# Design review: a minibinder for a bacterial HTH-type transcriptional regulator

The binder covered a mostly helical surface of its target, a bacterial helix-turn-helix (HTH) transcriptional regulator. A tryptophan lay toward one end of this patch and a methionine toward the other, among threonines, arginines and lysines.

Target sequence: MPALARPRVGPPPDPASGEAAWDDALAIPELSPRELEIARLVARGYPNKTVAAVLDLSPWTVATYLRRIYMKFGVRCRAAMVRELCRRGLER

Starting binder, 88 residues: EEEASEEIAELFSQEEAEEFYDLLIERQKHSRILNARAERLDDDEIDQIIDEAILSVLARYLRNGGLSMEELADAVIERLEERAEDDD

Computed backbone of the complex, before any changes:
């Protein structure tokens, strides 16, 4: 079984039984809450410096988070990341 | 764009890559040079500098091996600071 120690759980097979099970059935490497915040703002078309200002981060840090997200989604660029976020229904 | 995150994914396990990025982010918070220079660079310049720094340090890792995630992160920060400090 994929029991990752303290880090993010791998694709967990254990959604809460009941209501939001289909959201959890989209097994992905989980984005951290911060990564998801960044991805959603980027999907709205905000430049990195604006995302940084909104989240009280440096633009260097936002750019680093984006590479982390690219790796988790298996994508190569900002546009592909946004497309994948939307495909997974995570953009709002 | 595609190079740095793709190379990290090829070279490291997910757990190792997560540690590497955590260390980078933590060190970026504390770099006065990077924080001072962010205003003078646009997003494309910052992206270019980050990708170059990561790829440059990974090339050294492939030649030498044996660098810990902390050493890799420290080396990337040094390279970022060099590039950000290169004055115009």
């Amino acid at each position: 079984m994929p029991a990752l120690a303290r880090p993010r759980v791998g694709p967990p097979p254990d959604p809460a039984s009941g209501e939001a099970a289909w959201d959890d059935a989209l097994a992905i490497p989980e984005l951290s809450p911060r990564e998801l915040e960044i991805a959603r703002l980027v999907a709205r078309g905000y430049p990195n410096k604006t995302v940084a200002a909104v989240l009280d981060l440096s633009p260097w840090t936002v750019a680093t988070y984006l590479r982390r997200i690219y790796m988790k989604f298996g994508v190569r660029c900002r546009a592909a990341m946004v497309r994948e976020l939307c495909r997974r229904g995570l953009e709002r | 764009e595609e190079e740095a995150s793709e190379e990290i994914a090829e070279l490291f396990s997910q757990e190792e890559a997560e540690e590497f990025y955590d260390l980078l982010i933590e060190r970026q918070k504390h770099s006065r040079i990077l924080n001072a220079r962010a205003e003078r660079l646009d997003d494309d310049e910052i992206d270019q500098i980050i990708d170059e720094a990561i790829l440059s340090v990974l090339a050294r890792y492939l030649r030498n091996g044996g660098l810990s995630m902390e050493e890799l992160a420290d080396a990337v920060i040094e390279r970022l600071e060099e590039r950000a400090e290169d004055d115009d």

At the start, the binder's second helix ran along target Thr64, Arg68 and Met71. Nonpolar binder residues, including Leu34, Leu41, Ile46 and Ile50, gathered around target Trp60, while acidic ones paired with target Arg67, Arg68, Lys72 and Arg76.

All structures and binding changes here were computed, and none was measured in the lab. Each trial mutated the binder, starting from the best design so far.

## Trial 1: glutamate in place of Gln14, phenylalanine in place of Tyr21

The Glu14/Phe21 pair was predicted to be affinity-enhancing. Both positions lay in the second helix. Phe21 kept the tyrosine's packing against target Thr64, Arg67, Arg68 and Met71, which suggests that the ring mattered and the hydroxyl was dispensable. Glu14 grazed target Pro29, where glutamine had made no lasting contact, and binder Ser5 gained a hydrogen bond to the backbone of target Arg67. Neither mutation could be credited alone, and both were carried forward.

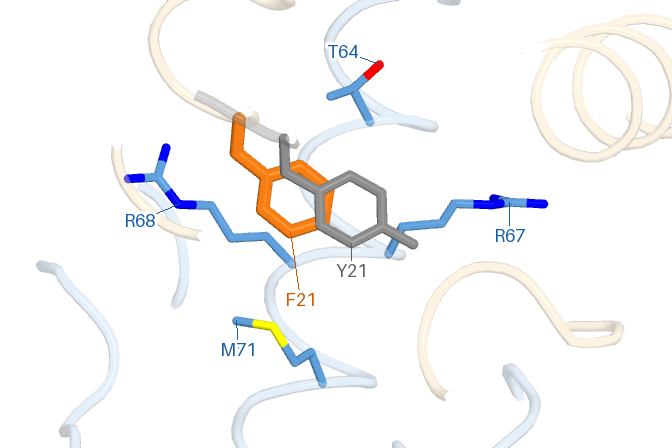
Phenylalanine (new, orange) in place of Tyr21 (old, gray), with target Thr64, Arg67, Arg68 and Met71 in blue. Each close-up shows one of several predicted models, with close polar atoms joined by dashes; a bond that most other predictions lack is treated as absent in the text.

## Trial 2: methionine in place of Phe21, histidine in place of Gln28

The Met21/His28 variant's predicted affinity fell sharply, and it was discarded. It could not be placed reliably on the target, so only the old contacts offered clues. Phe21 had lain against four target residues, while Gln28, further along the helix, had touched target Trp60 and hydrogen-bonded to Thr64. Flexible methionine may have been a poor substitute for a flat ring, or histidine may have lacked glutamine's reach.

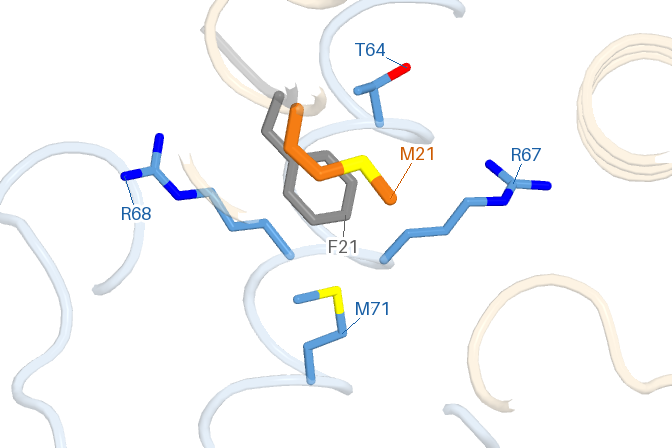
Methionine in place of Phe21, with target Thr64, Arg67, Arg68 and Met71.

## Trial 3: alanine in place of Glu2, glutamine in place of Leu11

Set against the best design so far, the Ala2/Gln11 variant was about equal in modelled binding. Position 2, in the opening loop, only brushed target Arg76 with either side chain, so its charge apparently added little. Position 11, in the first helix, had no stable target contact before or after. Neither mutation was kept.

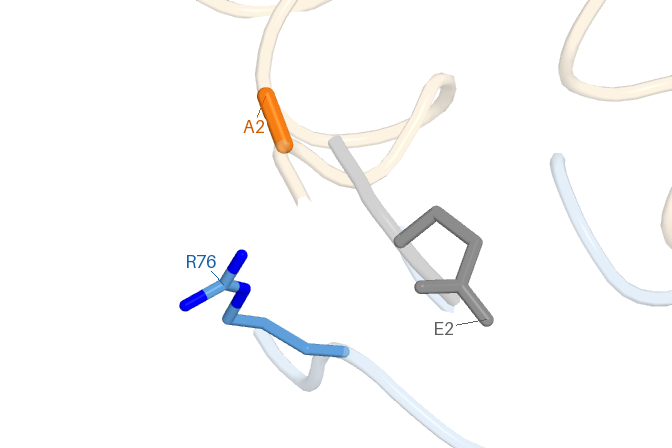
Alanine in place of Glu2 near target Arg76, with the old binder laid onto the new pose.

## Trial 4: methionine in place of Leu34, aspartate in place of Leu80

The Met34/Asp80 pair was predicted to underperform the best design so far by a wide margin and was dropped. No dependable binding arrangement emerged. Leu34, in the third helix, had met target Trp60 through packing and a backbone hydrogen bond, while Leu80, in the fifth, had just reached the same residue. A charge at position 80 might have disturbed the nonpolar cluster around the tryptophan, although the methionine could also have contributed.

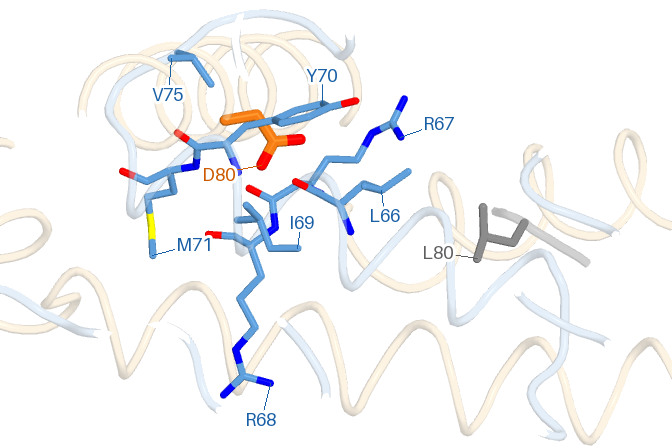
Aspartate in place of Leu80, laid onto the earlier design's pose, with target residues including Arg67, Tyr70 and Met71.

## Trial 5: tyrosine in place of Phe12, aspartate in place of Phe21

The prediction for Tyr12 with Asp21 was strongly affinity-reducing, and neither was retained. Loop position 12 had no consistent target contact in either form. Asp21 only skimmed target Thr64, Arg68 and Met71, and the salt bridge from binder Glu18 to target Lys72 disappeared, as did Ile25's packing against target Thr61. A short carboxylate probably could not cover the surface the ring had covered, even with positive charges nearby.

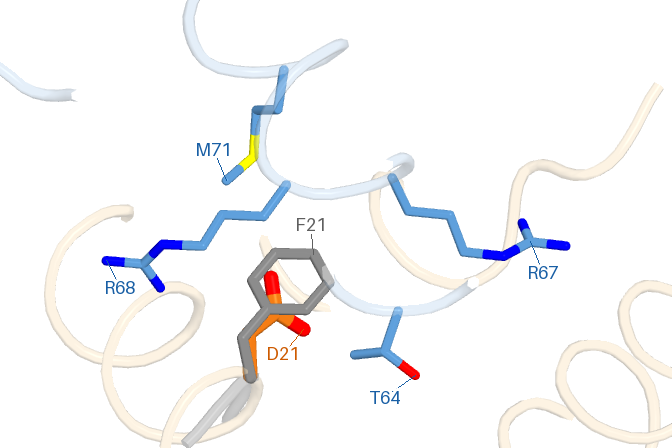
Aspartate in place of Phe21, with target Thr64, Arg67, Arg68 and Met71.

## Trial 6: aspartate in place of Leu11, tyrosine in place of Ile50

The Asp11/Tyr50 variant's computed affinity decreased, so it was set aside. Ile50, in the fourth helix, had rested against target Trp60 and Ala63. Tyrosine reached target Thr64 and Arg67 and hydrogen-bonded to the threonine, but lost the tryptophan, and binder Glu18 lost its salt bridge to target Lys72. The larger ring may have shifted the fit. Asp11 did not engage the target, though aspartate can weaken a helix.

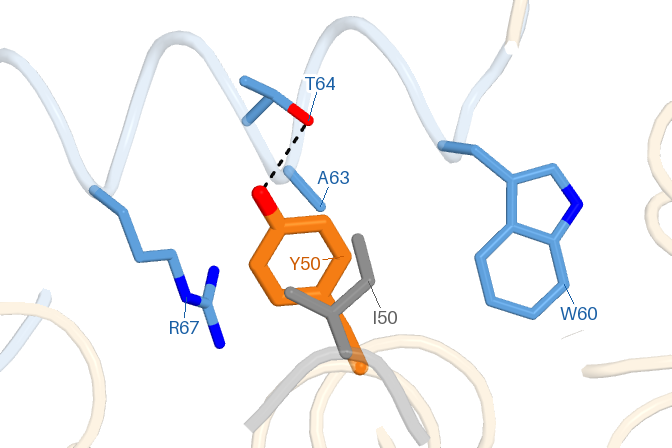
Tyrosine in place of Ile50, with target Trp60, Ala63, Thr64 and Arg67.

## Trial 7: histidine in place of Glu6, arginine in place of Glu15

Compared with the best design so far, the His6/Arg15 variant showed superior predicted binding. In the first helix, Glu6's salt bridge with target Arg76 gave way to a hydrogen bond and packing from histidine, whose ring can offer an arginine both a polar partner and a flat surface. Position 15, in the second helix, made no lasting target contact either way, but its charge reversal may have acted indirectly. Both mutations were carried forward, their separate effects unknown.

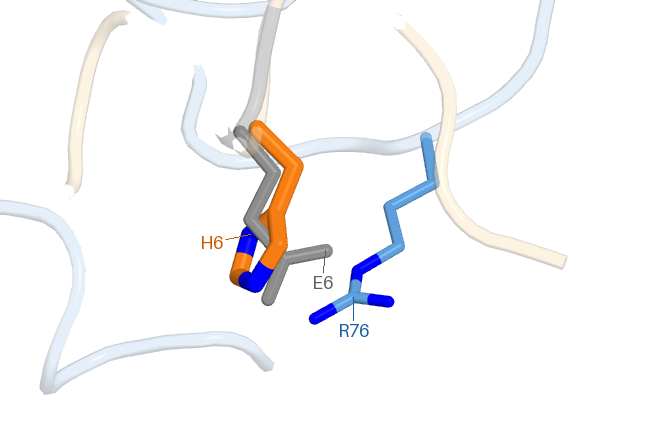
Histidine in place of Glu6, with target Arg76.

## Trial 8: glutamine in place of Ala17, valine in place of Leu24

In predicted binding, the Gln17/Val24 pair trailed the best design so far and was not adopted. Both sat in the second helix. Gln17 lay against target Met71 as alanine had, but Val24 scarcely reached target Thr64, where leucine had packed. Valine is shorter and less suited to helices, which may explain the loss, although a cost from the bulkier glutamine could not be excluded.

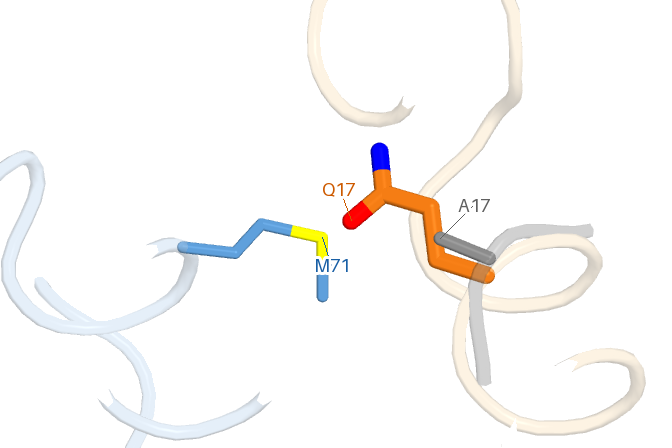
Glutamine in place of Ala17, with target Met71.

## Trial 9: glutamine in place of Glu2, histidine in place of Leu34

Gln2 with His34 was computed to be affinity-reducing, and the pair was dropped. Gln2 gained hydrogen bonds to target Arg67 and the Arg76 backbone, and packed against target Tyr70 and Arg76. His34, however, gave up leucine's packing and backbone hydrogen bond with target Trp60 and merely grazed target Ser58. New contacts at the binder's tip apparently did not make up for a looser hold on the tryptophan.

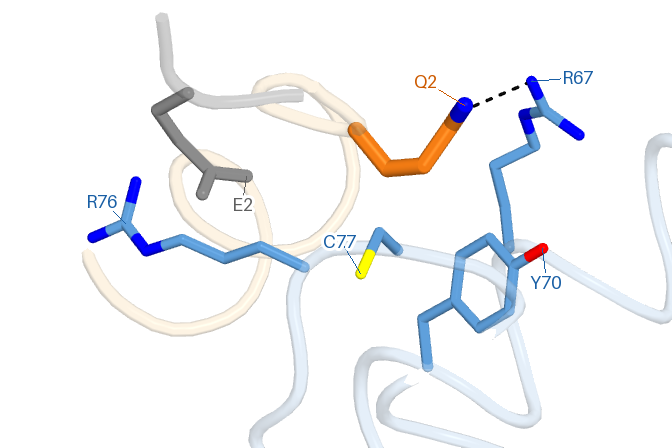
Glutamine in place of Glu2 near target Arg67, Tyr70 and Arg76, with the old binder laid onto the new pose.

## Trial 10: glutamine in place of Asn35, aspartate in place of Glu39

The Gln35/Asp39 variant's predicted affinity was roughly maintained. These third-helix mutations altered side-chain length while preserving chemistry. Position 35 lost a faint contact with target Ser58, and position 39 stayed in marginal contact with target Lys49, consistent with both being peripheral. The best design so far was unchanged.

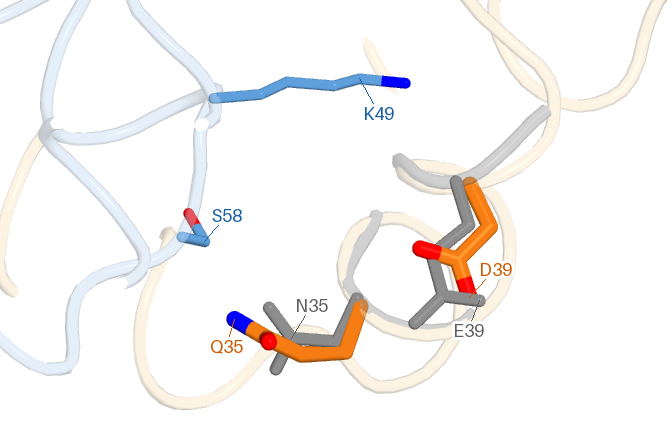
Aspartate in place of Glu39 and glutamine in place of Asn35, with target Lys49 and Ser58.

## Trial 11: tyrosine in place of both Glu18 and Ile25

Beside the best design so far, the Tyr18/Tyr25 variant was far inferior in modelled binding and was rejected. Glu18, in the second helix, had formed salt bridges with target Arg68 and Lys72, despite lying near the like-charged target Glu35. Tyr18 exchanged these for packing against target Leu26, Arg68, Met71 and Lys72. Tyr25 left target Thr61 and reached Arg68. Lost charge pairing, added bulk or both may have outweighed the new packing.

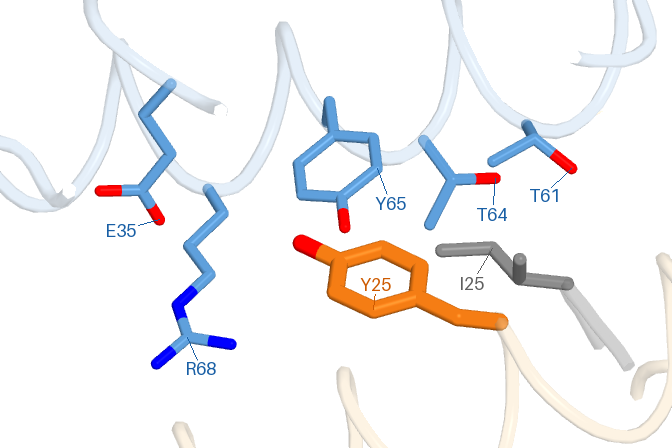
Tyrosine in place of Ile25, with target Glu35, Thr61, Thr64, Tyr65 and Arg68.

## Trial 12: glutamine in place of Asn35, threonine in place of Ile50

The Gln35/Thr50 pair about matched the best design so far in expected affinity and was not kept. Gln35 again lost touch with the target. Ile50 had contacted target Trp60, Ala63 and Arg67, whereas threonine retained only the alanine. Binder Leu80 now packed against target Trp60, perhaps compensating. Position 50 seemed to accept a small branched residue more readily than the earlier tyrosine.

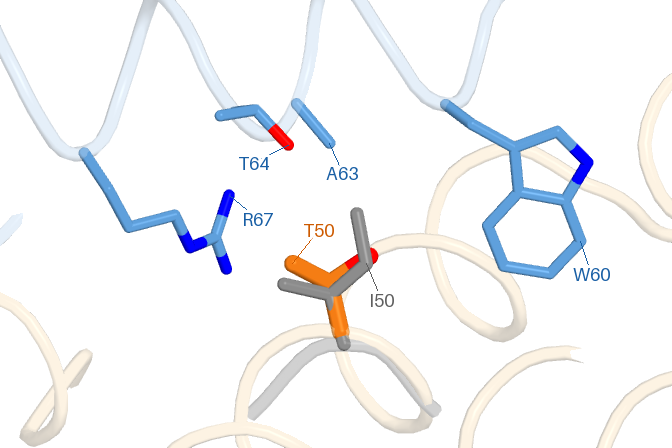
Threonine in place of Ile50, with target Trp60, Ala63, Thr64 and Arg67.

## Trial 13: leucine in place of both Ile8 and Gln28

The two leucines were predicted to be affinity-reducing and were discarded. Position 8, in the first helix, brushed target Met71 in both forms. Leu28 still lay against target Trp60 but could not supply glutamine's hydrogen bond to target Thr64, and binder Ile50 and Ala84 lost their packing with the tryptophan. The site appeared to favor a polar amide over a purely nonpolar side chain.

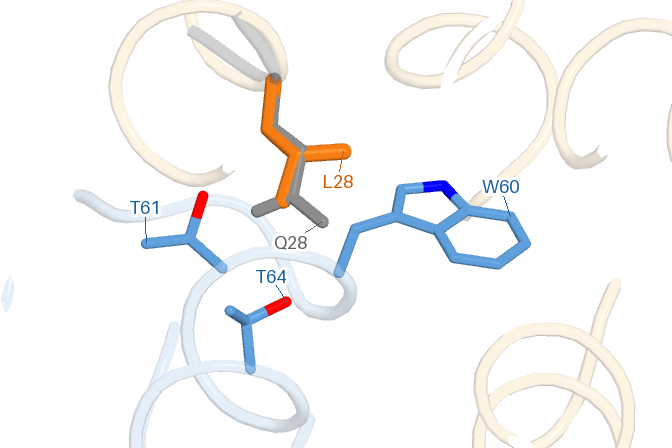
Leucine in place of Gln28, with target Trp60, Thr61 and Thr64.

## Trial 14: phenylalanine in place of Glu14, tyrosine in place of Glu18

The Phe14/Tyr18 variant's modelled affinity decreased, and it went no further. Phe14 made new contacts with target Pro29, Met71 and Lys72. Tyr18 touched target Arg68 and Lys72 without the former salt bridges, and binder Phe21 lost its packing against target Thr64. Added aromatic surface again seemed a poor exchange for negative charge facing this basic patch.

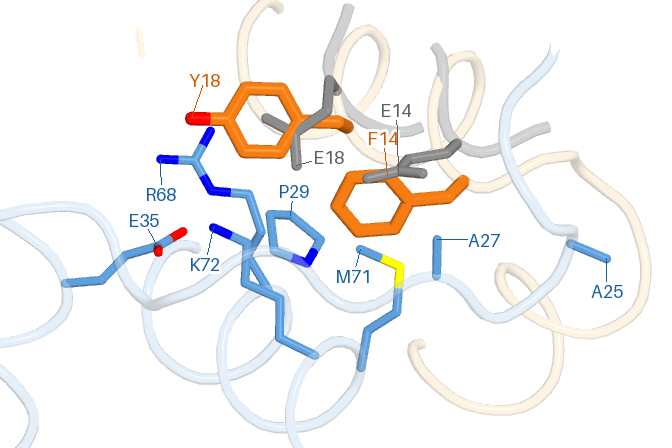
Tyrosine in place of Glu18 and phenylalanine in place of Glu14, with target residues including Pro29, Arg68, Met71 and Lys72.

## Trial 15: glycine in place of Asp47, methionine in place of Leu80

Against the best design so far, the Gly47/Met80 variant's predicted binding was much weaker, and it was dropped. Its position on the target was too uncertain to show new contacts. Glycine removed the carboxylate that had paired with target Arg67 and may also have loosened the fourth helix. Leu80 had only grazed target Trp60, but both trials that replaced it ended without a reliable complex, so it may support the binder's fold.

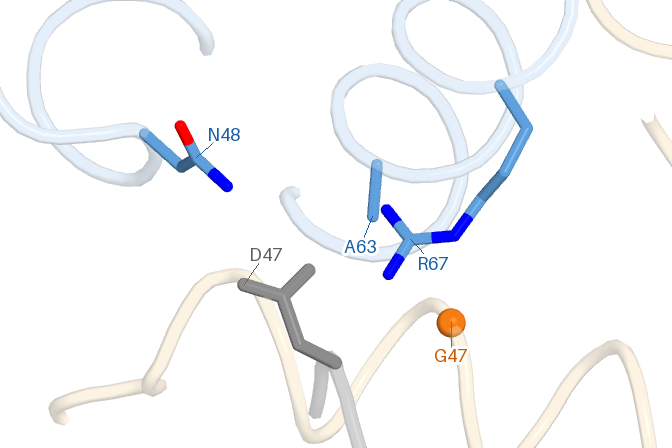
Glycine in place of Asp47, laid onto the earlier design's pose, with target Asn48, Ala63 and Arg67.

## Trial 16: leucine in place of both Ile25 and Arg83

The Leu25/Leu83 pair stood about level with the best design so far in computed affinity and was not adopted. Leu25 preserved packing against target Thr61, Thr64 and Tyr65, suggesting that a similarly sized aliphatic residue sufficed. Position 83, in the fifth helix, had no persistent target contact with either side chain.

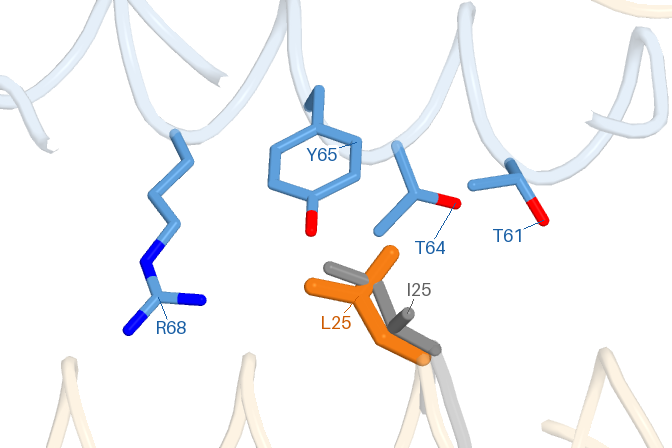
Leucine in place of Ile25, with target Thr61, Thr64, Tyr65 and Arg68.

## Trial 17: aspartate in place of Leu41, glutamate in place of Asp43

Asp41 with Glu43 was modelled as affinity-reducing, and neither was kept. Leu41, in a loop, had packed against target Trp60 and made a backbone hydrogen bond to target Lys49. Aspartate hardly reached the tryptophan, and binder positions 38 and 41 both lost their bonds to the lysine. Glu43, in the fourth helix, held target Asn48 and added Pro47, but also released Lys49. The leucine may have anchored this stretch for backbone bonding.

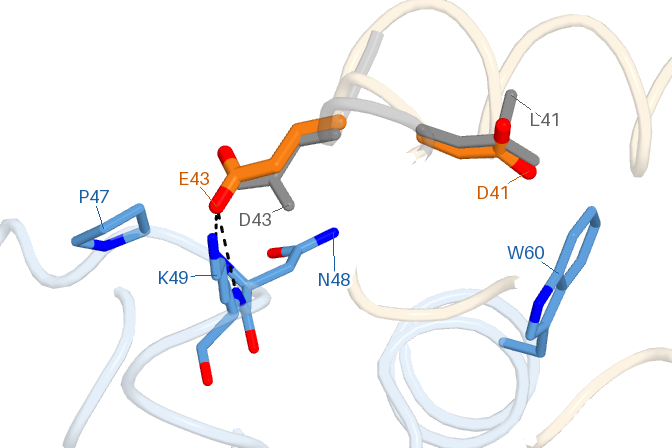
Glutamate in place of Asp43 and aspartate in place of Leu41, with target Pro47, Asn48, Lys49 and Trp60.

## Trial 18: tryptophan in place of Glu2, tyrosine in place of Glu18

The Trp2/Tyr18 variant's predicted affinity dropped steeply, and it was rejected. Trp2 found no stable partner on the target, and Tyr18 replaced both salt bridges with packing against target Lys72 alone. Every variant containing Tyr18 had fared worse, which pointed to the lost glutamate, although that mutation was never tested by itself.

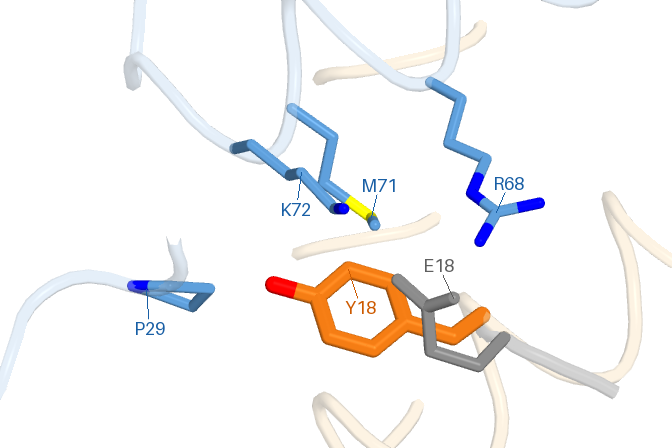
Tyrosine in place of Glu18, with target Pro29, Arg68, Met71 and Lys72.

## The resulting design

The best design overall came from trial 7 and differed from the start by His6, Glu14, Arg15 and Phe21. It was predicted to bind better than the starting binder, and its interface was modelled with confidence.

Final sequence: EEEASHEIAELFSEREAEEFFDLLIERQKHSRILNARAERLDDDEIDQIIDEAILSVLARYLRNGGLSMEELADAVIERLEERAEDDD

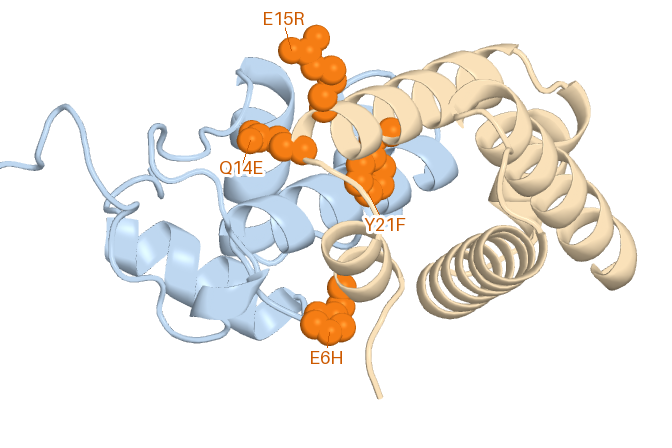
The whole final complex, with the target pale blue, the binder pale orange and side chains that differ from the start as orange spheres.

## What this target wants from a binder

Because mutations came in pairs, preferences at single positions remain inferences. Along the second helix, the predictions favored phenylalanine at position 21 against target Thr64, Arg67, Arg68 and Met71, with leucine at 24, isoleucine or leucine at 25, and a hydrogen-bonding glutamine at 28. Around target Trp60, they favored keeping binder Leu34, Leu41 and Leu80, with isoleucine or threonine at 50.

For the target's basic residues, the predictions favored binder Glu18 facing Arg68 and Lys72, and binder Asp47 facing Arg67. Histidine at 6, introduced together with Arg15, suited target Arg76.

The predictions argued against putting aspartate at nonpolar positions, trading salt bridges for aromatic bulk, or placing glycine in the fourth helix. Extra contacts at the rim did not rescue variants that gave up central ones.